Sequence edits to a minibinder against a DUF4279 domain-containing protein

The target was a DUF4279 domain-containing protein from Cyanobacteriota, possibly a single domain of it. Its binding site comprised an exposed β-strand edge, the adjoining face of the sheet and a loop rich in basic residues.

Target sequence: MESEIYAYFQLVGMEFDPDDVTAKVGIKPTEIWRIGDLITSRGTRRHKQNGWSVYSQVENSIYLEDYVKSVLEQLQPGWQSLVELCKRYDAEISCVIYYRSGSVPAIHFDRYLVEMAHQLNAEIDVDFYVLPEEISAA

Starting binder, 64 residues: LSKDTKLWFIAINTTLAPDGKIYVLIETVEVTAEEAEKVEGELEYLKRWAEETREDRREWRKSQ

Predicted starting complex, target first:
């Protein structure tokens, strides 16, 4: 398989402290950032909002739903607190696919996943990147 | 590879907002082999581009 797939939940906003989110929901995030942090270690672009995120722990599945389910399961212990925070800040369930060749990943969201995203007032976002199969030489 | 060789990929972003609106943005990204090598290689260049532009796409959606 020549695809890389993952999913994550993120909460972003201008006036929240990511550590306060952790304390309120009781879930250890995979990653947090603050306004002004570099987005990538080798780039020059910087975050314009604070963020709190939880990443999928699934590997080697071609079913996008498996990655989202992993994220949702991790959020369950703090669900009610998270729902309240999502009323104030921007929530997103993000799915990322880097596709080169071979089997196309299965992209499907059943009614349960859509309902969970709705409870969080979250966007469902899919970034699908099609990589070139070969490099042209002059 | 020639340092002037162009590498292309397609980025398709699809977002379902909580109010039921659907946003689609399609971009073609071009990088030279030289640029990719200077940064970290072609896949790592793409990943950095993708991560650094995600906030821009969110801002675009909010402006609609």
């Amino acid at each position: 398989m020549e695809s890389e797939i993952y999913a994550y939940f993120q909460l972003v906003g201008m006036e929240f402290d990511p550590d306060d989110v952790t304390a309120k929901v009781g879930i250890k995030p995979t990653e947090i950032w603050r306004i002004g942090d570099l987005i990538t270690s080798r780039g020059t672009r910087r975050h314009k909002q604070n963020g709190w995120s939880v990443y999928s722990q699934v590997e080697n599945s071609i079913y996008l739903e498996d990655y989202v389910k992993s994220v949702l399961e991790q959020l369950q212990p703090g669900w009610q607190s998270l729902v309240e925070l999502c009323k104030r800040y921007d929530a997103e369930i993000s799915c990322v696919i880097y596709y080169r060749s071979g089997s196309v990943p299965a992209i499907h969201f059943d009614r349960y996943l859509v309902e969970m995203a709705h409870q969080l007032n979250a966007e469902i976002d899919v970034d699908f990147y099609v990589l070139p199969e070969e490099i042209s030489a002059a | 590879l020639s340092k002037d060789t162009k590498l292309w990929f397609i980025a398709i972003n699809t977002t379902l907002a909580p109010d039921g609106k659907i946003y689609v943005l399609i971009e073609t990204v071009e990088v030279t082999a030289e640029e990719a090598e200077k940064v970290e290689g072609e896949l790592e260049y793409l990943k950095r581009w993708a991560e650094e532009t995600r906030e821009d796409r969110r801002e675009w959606r909010k402006s609609q």

All structures and outcomes were computational predictions, and none was measured experimentally. In the starting model, the binder's first strand paired with the target strand from Ile124 to Val130, while its second helix lay across the sheet and reached the target loop from Ile39 to Lys48. Each variant was made from the best design so far, called the incumbent, and compared with it.

1. I12F and E42F were made together. In the binder's first strand, Ile12 had paired its backbone with target Phe128 and rested against that residue, while Glu42 in the second helix had no persistent target contact. The variant ranked lower, and its position on the target was uncertain. A phenyl ring may have crowded the strand pairing, but the effects of the two edits could not be separated.

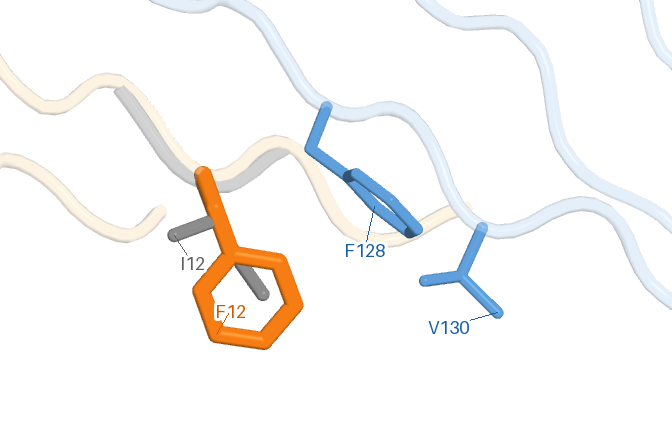
Binder edit I12F with target Phe128 and Val130, showing the old side chain in gray, the new one in orange and target residues in blue. Here and below, any dashes link polar atoms that lie close in one sampled model; the description keeps to bonds found in a majority of the models.

2. K47E reversed the charge of a second-helix lysine that had formed a salt bridge with target Glu4 and lain against target Tyr98. The edit was predicted to be harmful. No reliable bound arrangement emerged, plausibly because attraction to Glu4 had been replaced by repulsion between carboxylates.

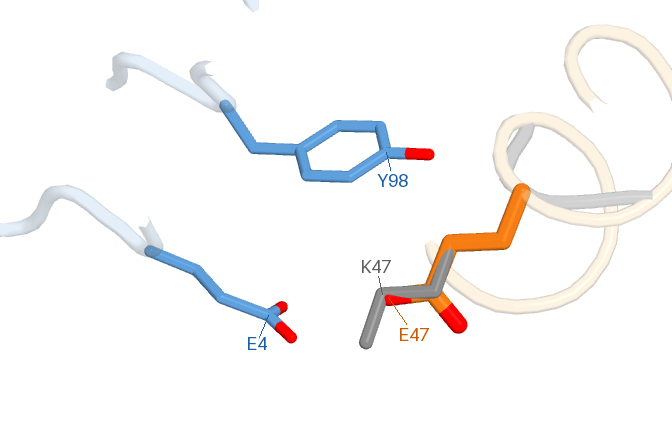
Binder edit K47E beside target Glu4 and Tyr98.

3. E42I and R54E both altered the second helix. Glu42 had lacked a stable target partner, whereas Arg54 had hydrogen-bonded to target Tyr8 and formed a salt bridge with target Asp127. The modelled interaction got stronger, and both edits were carried forward. Ile42 made a nonpolar contact with target Pro132, Glu54 sat near the similarly charged target Glu92, and binder Asn13 switched a hydrogen bond from target Asp125 to Tyr129. The added packing may have outweighed an electrostatic cost, although neither edit was tested alone.

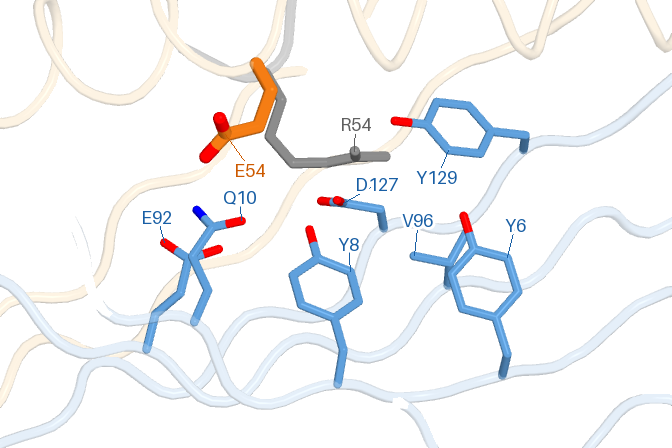
Binder edit R54E among target residues including Tyr8, Glu92, Asp127 and Tyr129.

4. L16R replaced a leucine near the end of the first strand, which had engaged target Ile124 through both backbone hydrogen bonding and packing. This variant came out far behind in the prediction and could not be placed on the target with confidence. A charged guanidinium group was probably a poor substitute for leucine against a hydrophobic neighbor.

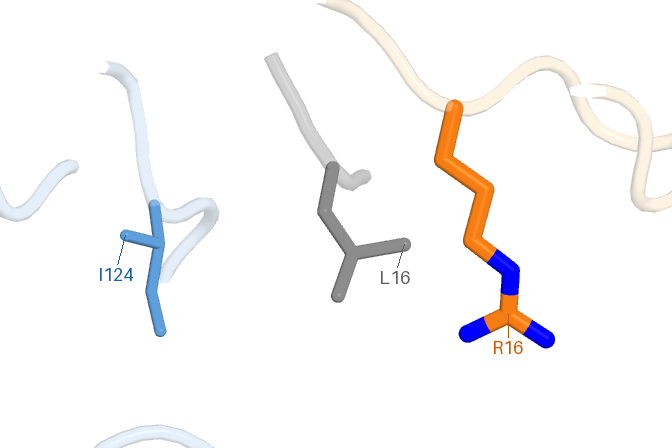
Binder edit L16R next to target Ile124.

5. P18N changed the loop after the first strand, where proline had nestled against target Asn121, Ala122 and Glu123. The modelled interaction got weaker. Asn18 hydrogen-bonded to the backbone of Asn121 and still touched that residue and Glu123, but no longer Ala122. The new polar bond apparently did not make up for the fit and rigidity of the proline ring.

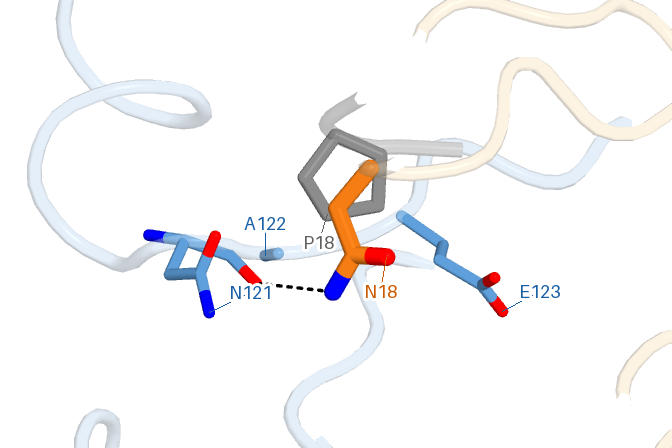
Binder edit P18N with target Asn121, Ala122 and Glu123.

6. L46A shortened a second-helix side chain that had contacted target Tyr98, Tyr129 and Leu131. Predicted to be beneficial, the edit became part of the incumbent. Ala46 touched only Tyr98, but binder Phe9 gained packing against target Tyr129 and Leu131, and binder Trp49 against Tyr129. Removing bulk may have let these aromatic residues settle onto the sheet.

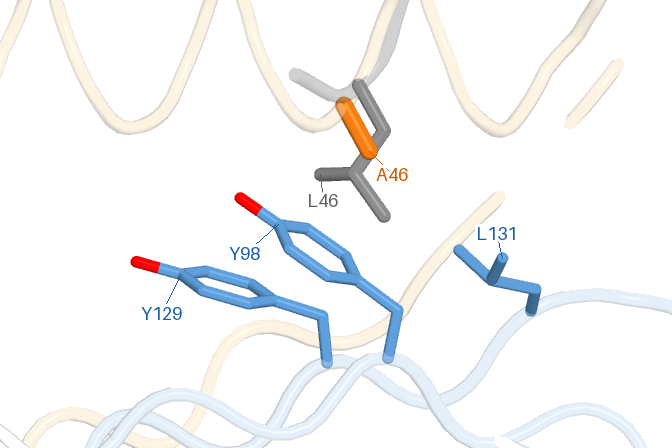
Binder edit L46A facing target Tyr98, Tyr129 and Leu131.

7. K62N replaced a lysine near the end of the second helix that had formed a salt bridge with target Asp90. The variant ranked lower than the incumbent. Asn62 found no lasting partner on the target, suggesting that this position needed the reach and positive charge of lysine.

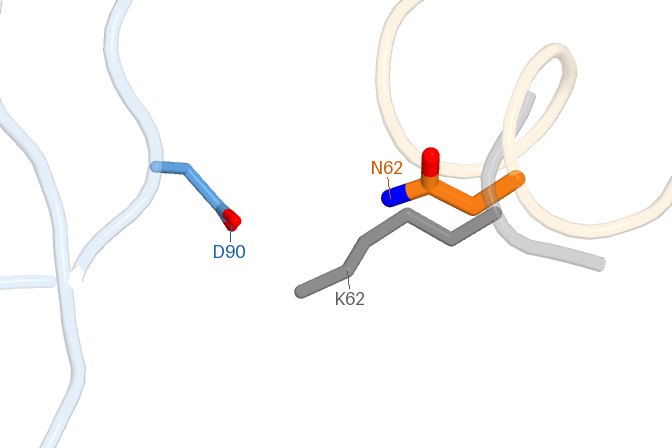
Binder edit K62N near target Asp90.

8. A11Y and L16V were combined in the first strand, where Ala11 had touched target Tyr129 and Leu16 had paired with and packed against target Ile124. The pair came out behind in the prediction. Tyr11 kept the Tyr129 contact and added packing and a hydrogen bond with target Asp127, while Val16 retained the backbone pairing but lost the packing. The shorter reach of valine was a plausible cause, though the tyrosine could also have contributed.

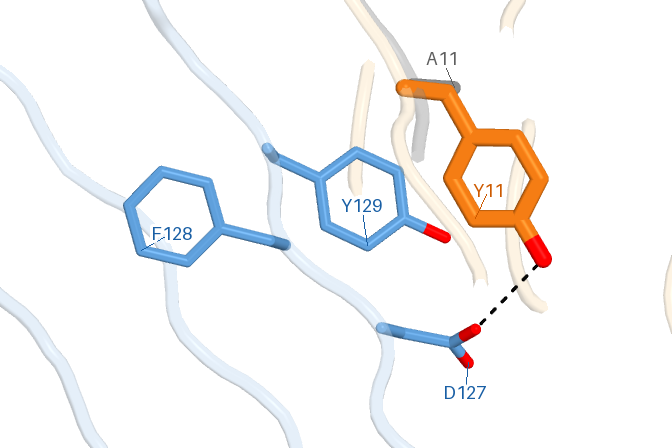
Binder edit A11Y alongside target Asp127, Phe128 and Tyr129.

9. R58I put a branched, nonpolar residue in the second helix. Arg58 had lain against target Val12, hydrogen-bonded to target Gln49 and formed a salt bridge with target Glu92. The edit was predicted to be strongly deleterious, and the model gave no dependable binding geometry. Isoleucine could supply neither polar interaction, and losing the positive charge may also have left the repulsion between binder Glu54 and target Glu92 uncompensated.

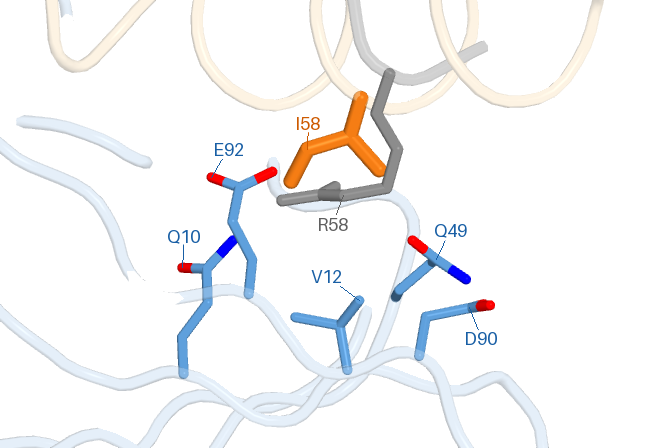
Binder edit R58I with target Gln10, Val12, Gln49, Asp90 and Glu92.

10. L16N exchanged the strand leucine lying against target Ile124 for a polar residue of similar size. The modelled interaction got much weaker. Asn16 hydrogen-bonded to the backbone of Ile124, but the original backbone pairing and packing disappeared, and binder Pro18 lost contact with target Asn121 and Ala122. Together with the arginine and valine variants, this suggested that a sufficiently long hydrophobic side chain anchored this end of the strand.

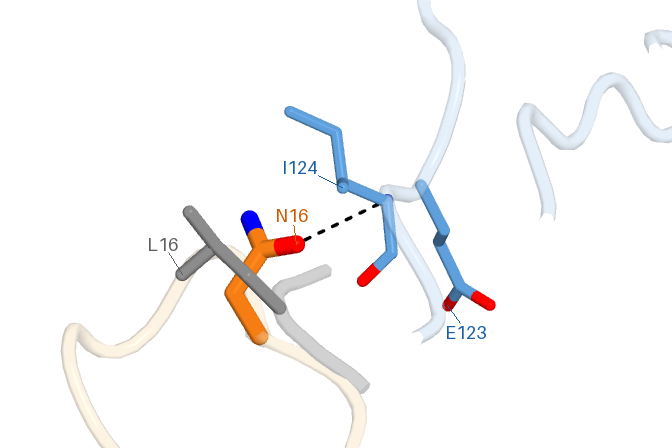
Binder edit L16N beside target Glu123 and Ile124.

11. W8E replaced a first-strand tryptophan that had only grazed target Val130 and Pro132. The variant ranked higher and became the incumbent. Glu8 merely brushed Pro132, so the contacts did not explain the gain.

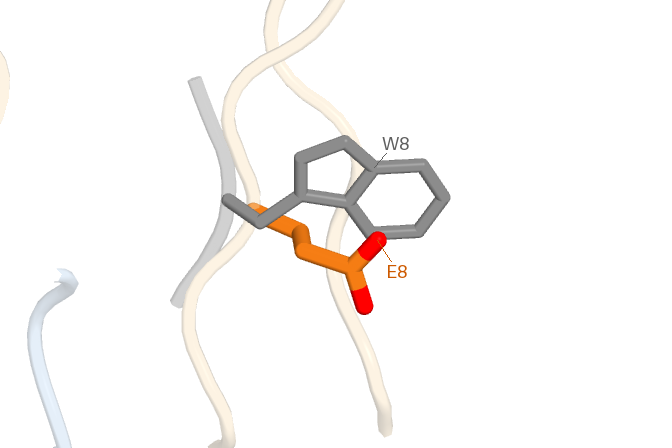
Binder edit W8E, with no target residue close enough to be drawn.

12. E55D removed a methylene group from a second-helix glutamate that had rested against target His47 and hydrogen-bonded to it and to the backbone of target Lys48. This edit was predicted to be deleterious. Asp55 lost those interactions and made only marginal contact with Lys48. Since the charge was unchanged, insufficient reach was the likely reason.

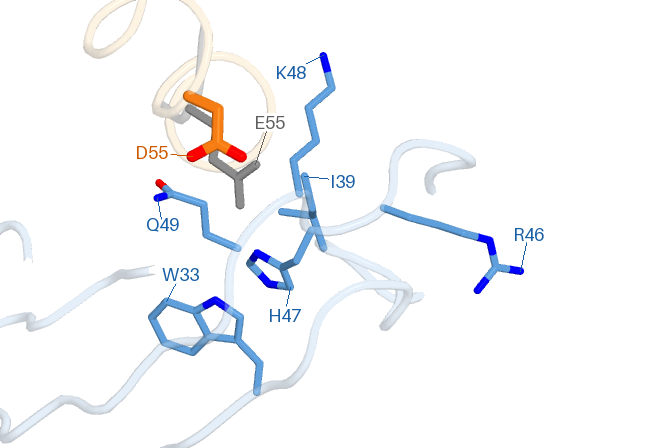
Binder edit E55D near target residues including Arg46, His47 and Lys48.

13. E52D and E59S changed two second-helix glutamates. Glu52 had contacted target Ile39, Thr40 and Arg45, with a hydrogen bond to Thr40, and Glu59 had formed a salt bridge with target Lys48. The combination was predicted to be neutral and was not retained. Asp52 lost Ile39 but kept the Thr40 bond and the Arg45 contact, adding a hydrogen bond from its own backbone to Arg45. Ser59 made no regular target contact. The salt bridge thus appeared dispensable, unless the change at position 52 offset its loss.

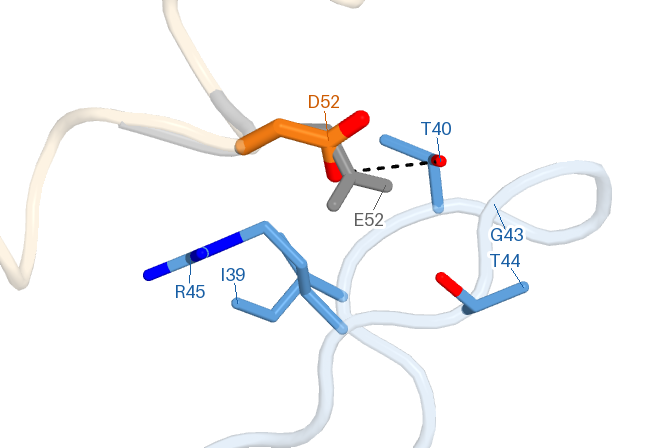
Binder edit E52D with target Ile39, Thr40, Gly43, Thr44 and Arg45.

14. I10L substituted an isomer for the first-strand isoleucine that had paired with and leaned on target Val130. The variant ranked about level with the incumbent, which stayed in place. Leu10 preserved both the backbone hydrogen bonding and the packing, so the position of the side-chain branch seemed to matter little.

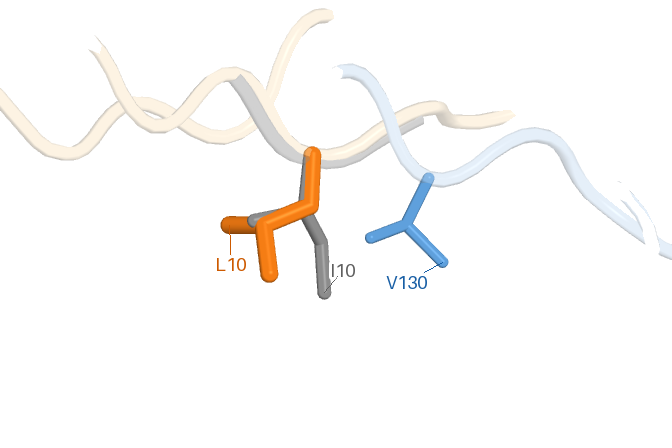
Binder edit I10L next to target Val130.

15. E55Q removed the charge, but kept the length, of the helix glutamate that had bonded to target His47 and the backbone of target Lys48. The edit was predicted to be harmless, though it was not carried forward. Gln55 hydrogen-bonded to the backbones of target Arg46 and Lys48 and packed against the latter. Set beside E55D, this implied that reach and hydrogen bonding counted for more here than negative charge.

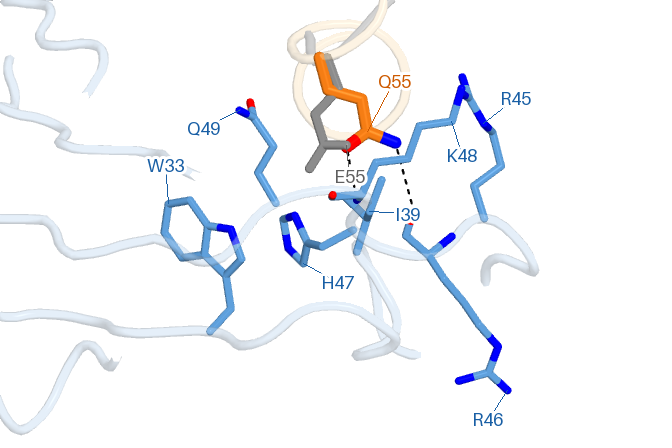
Binder edit E55Q facing target residues including Arg46, His47 and Lys48.

16. I12E and P18L were introduced together. Ile12 had paired its backbone with target Phe128, and Pro18 in the following loop had contacted target Asn121, Ala122 and Glu123. The variant ranked far lower, with its mode of binding unresolved. A charge in the pairing strand, a looser loop or both could have been responsible.

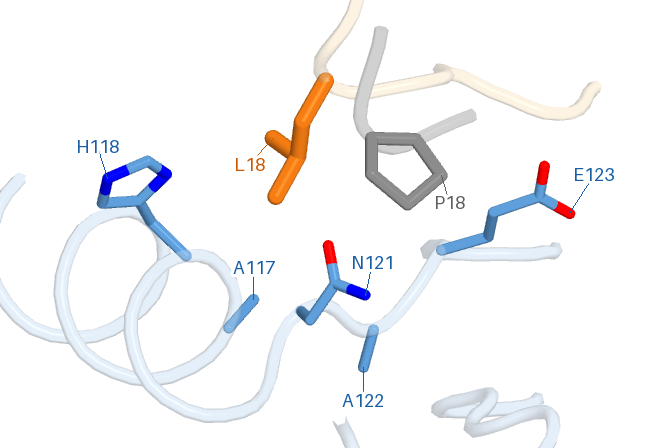
Binder edit P18L with target Ala117, His118, Asn121, Ala122 and Glu123.

17. T14L and D56Y altered the first strand and second helix, respectively. Thr14 had paired its backbone with target Val126, and Asp56 had formed a salt bridge with target Arg45. In the prediction, this variant came out behind. Leu14 maintained the pairing, whereas Tyr56 had no consistent target contact, and binder Thr15 lost its packing against target Asp125. The missing salt bridge was a reasonable explanation, but a disturbance along the strand could not be excluded.

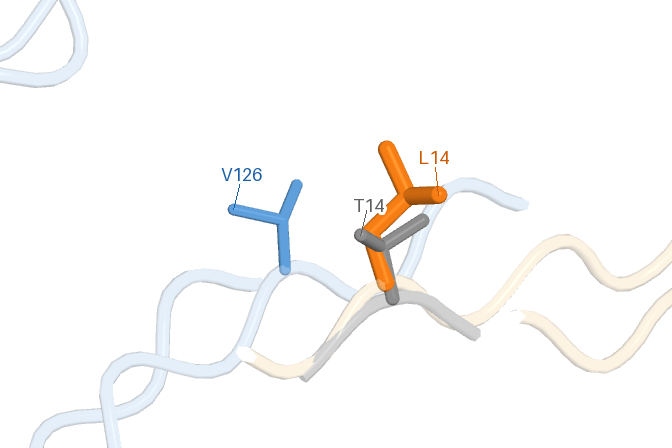
Binder edit T14L beside target Val126.

The best design overall was variant 11, which carried W8E, E42I, L46A and R54E. It ranked far higher than the starting binder, and its interface was predicted with confidence.

Final binder sequence: LSKDTKLEFIAINTTLAPDGKIYVLIETVEVTAEEAEKVEGILEYAKRWAEETEEDRREWRKSQ

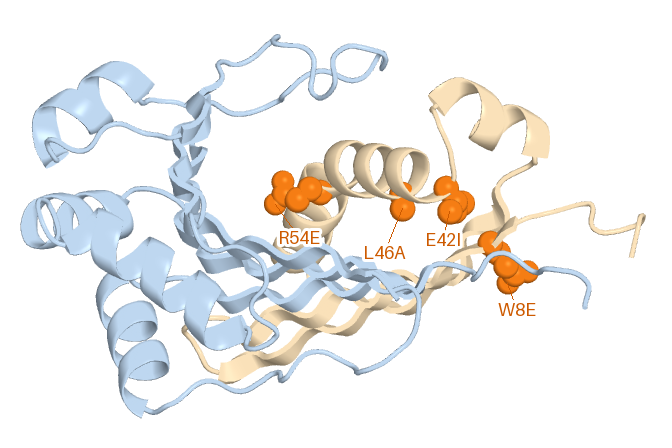
The whole final complex, with the target in pale blue, the binder in pale orange and the side chains that differ from the start as orange spheres.

Taken together, the predictions favored a binder strand whose positions 10, 12, 14 and 16 paired with target Val130, Phe128, Val126 and Ile124. Leucine was preferred at binder position 16 and proline at 18, while position 10 accepted either isoleucine or leucine. On the binder helix, alanine was preferred to leucine at 46, apparently leaving room for binder Phe9 and Trp49 against target Tyr129. Binder Ile42 and Glu54 were supported only as a pair, and Glu8 was favored over tryptophan without an evident reason at the interface.

Around this core, the predictions favored long, positively charged binder side chains at 47, 58 and 62, near target Glu4, Glu92 and Asp90, respectively. Binder position 55 called for a hydrogen-bonding residue as long as glutamate or glutamine to reach the target's basic loop, and an acid at 56, facing target Arg45, had more tentative support. The predictions argued most strongly against a polar or charged residue at binder position 16 and against trading Arg58 for isoleucine. They also disfavored reversing the charge at 47, removing it at 62 and shortening the side chain at 55.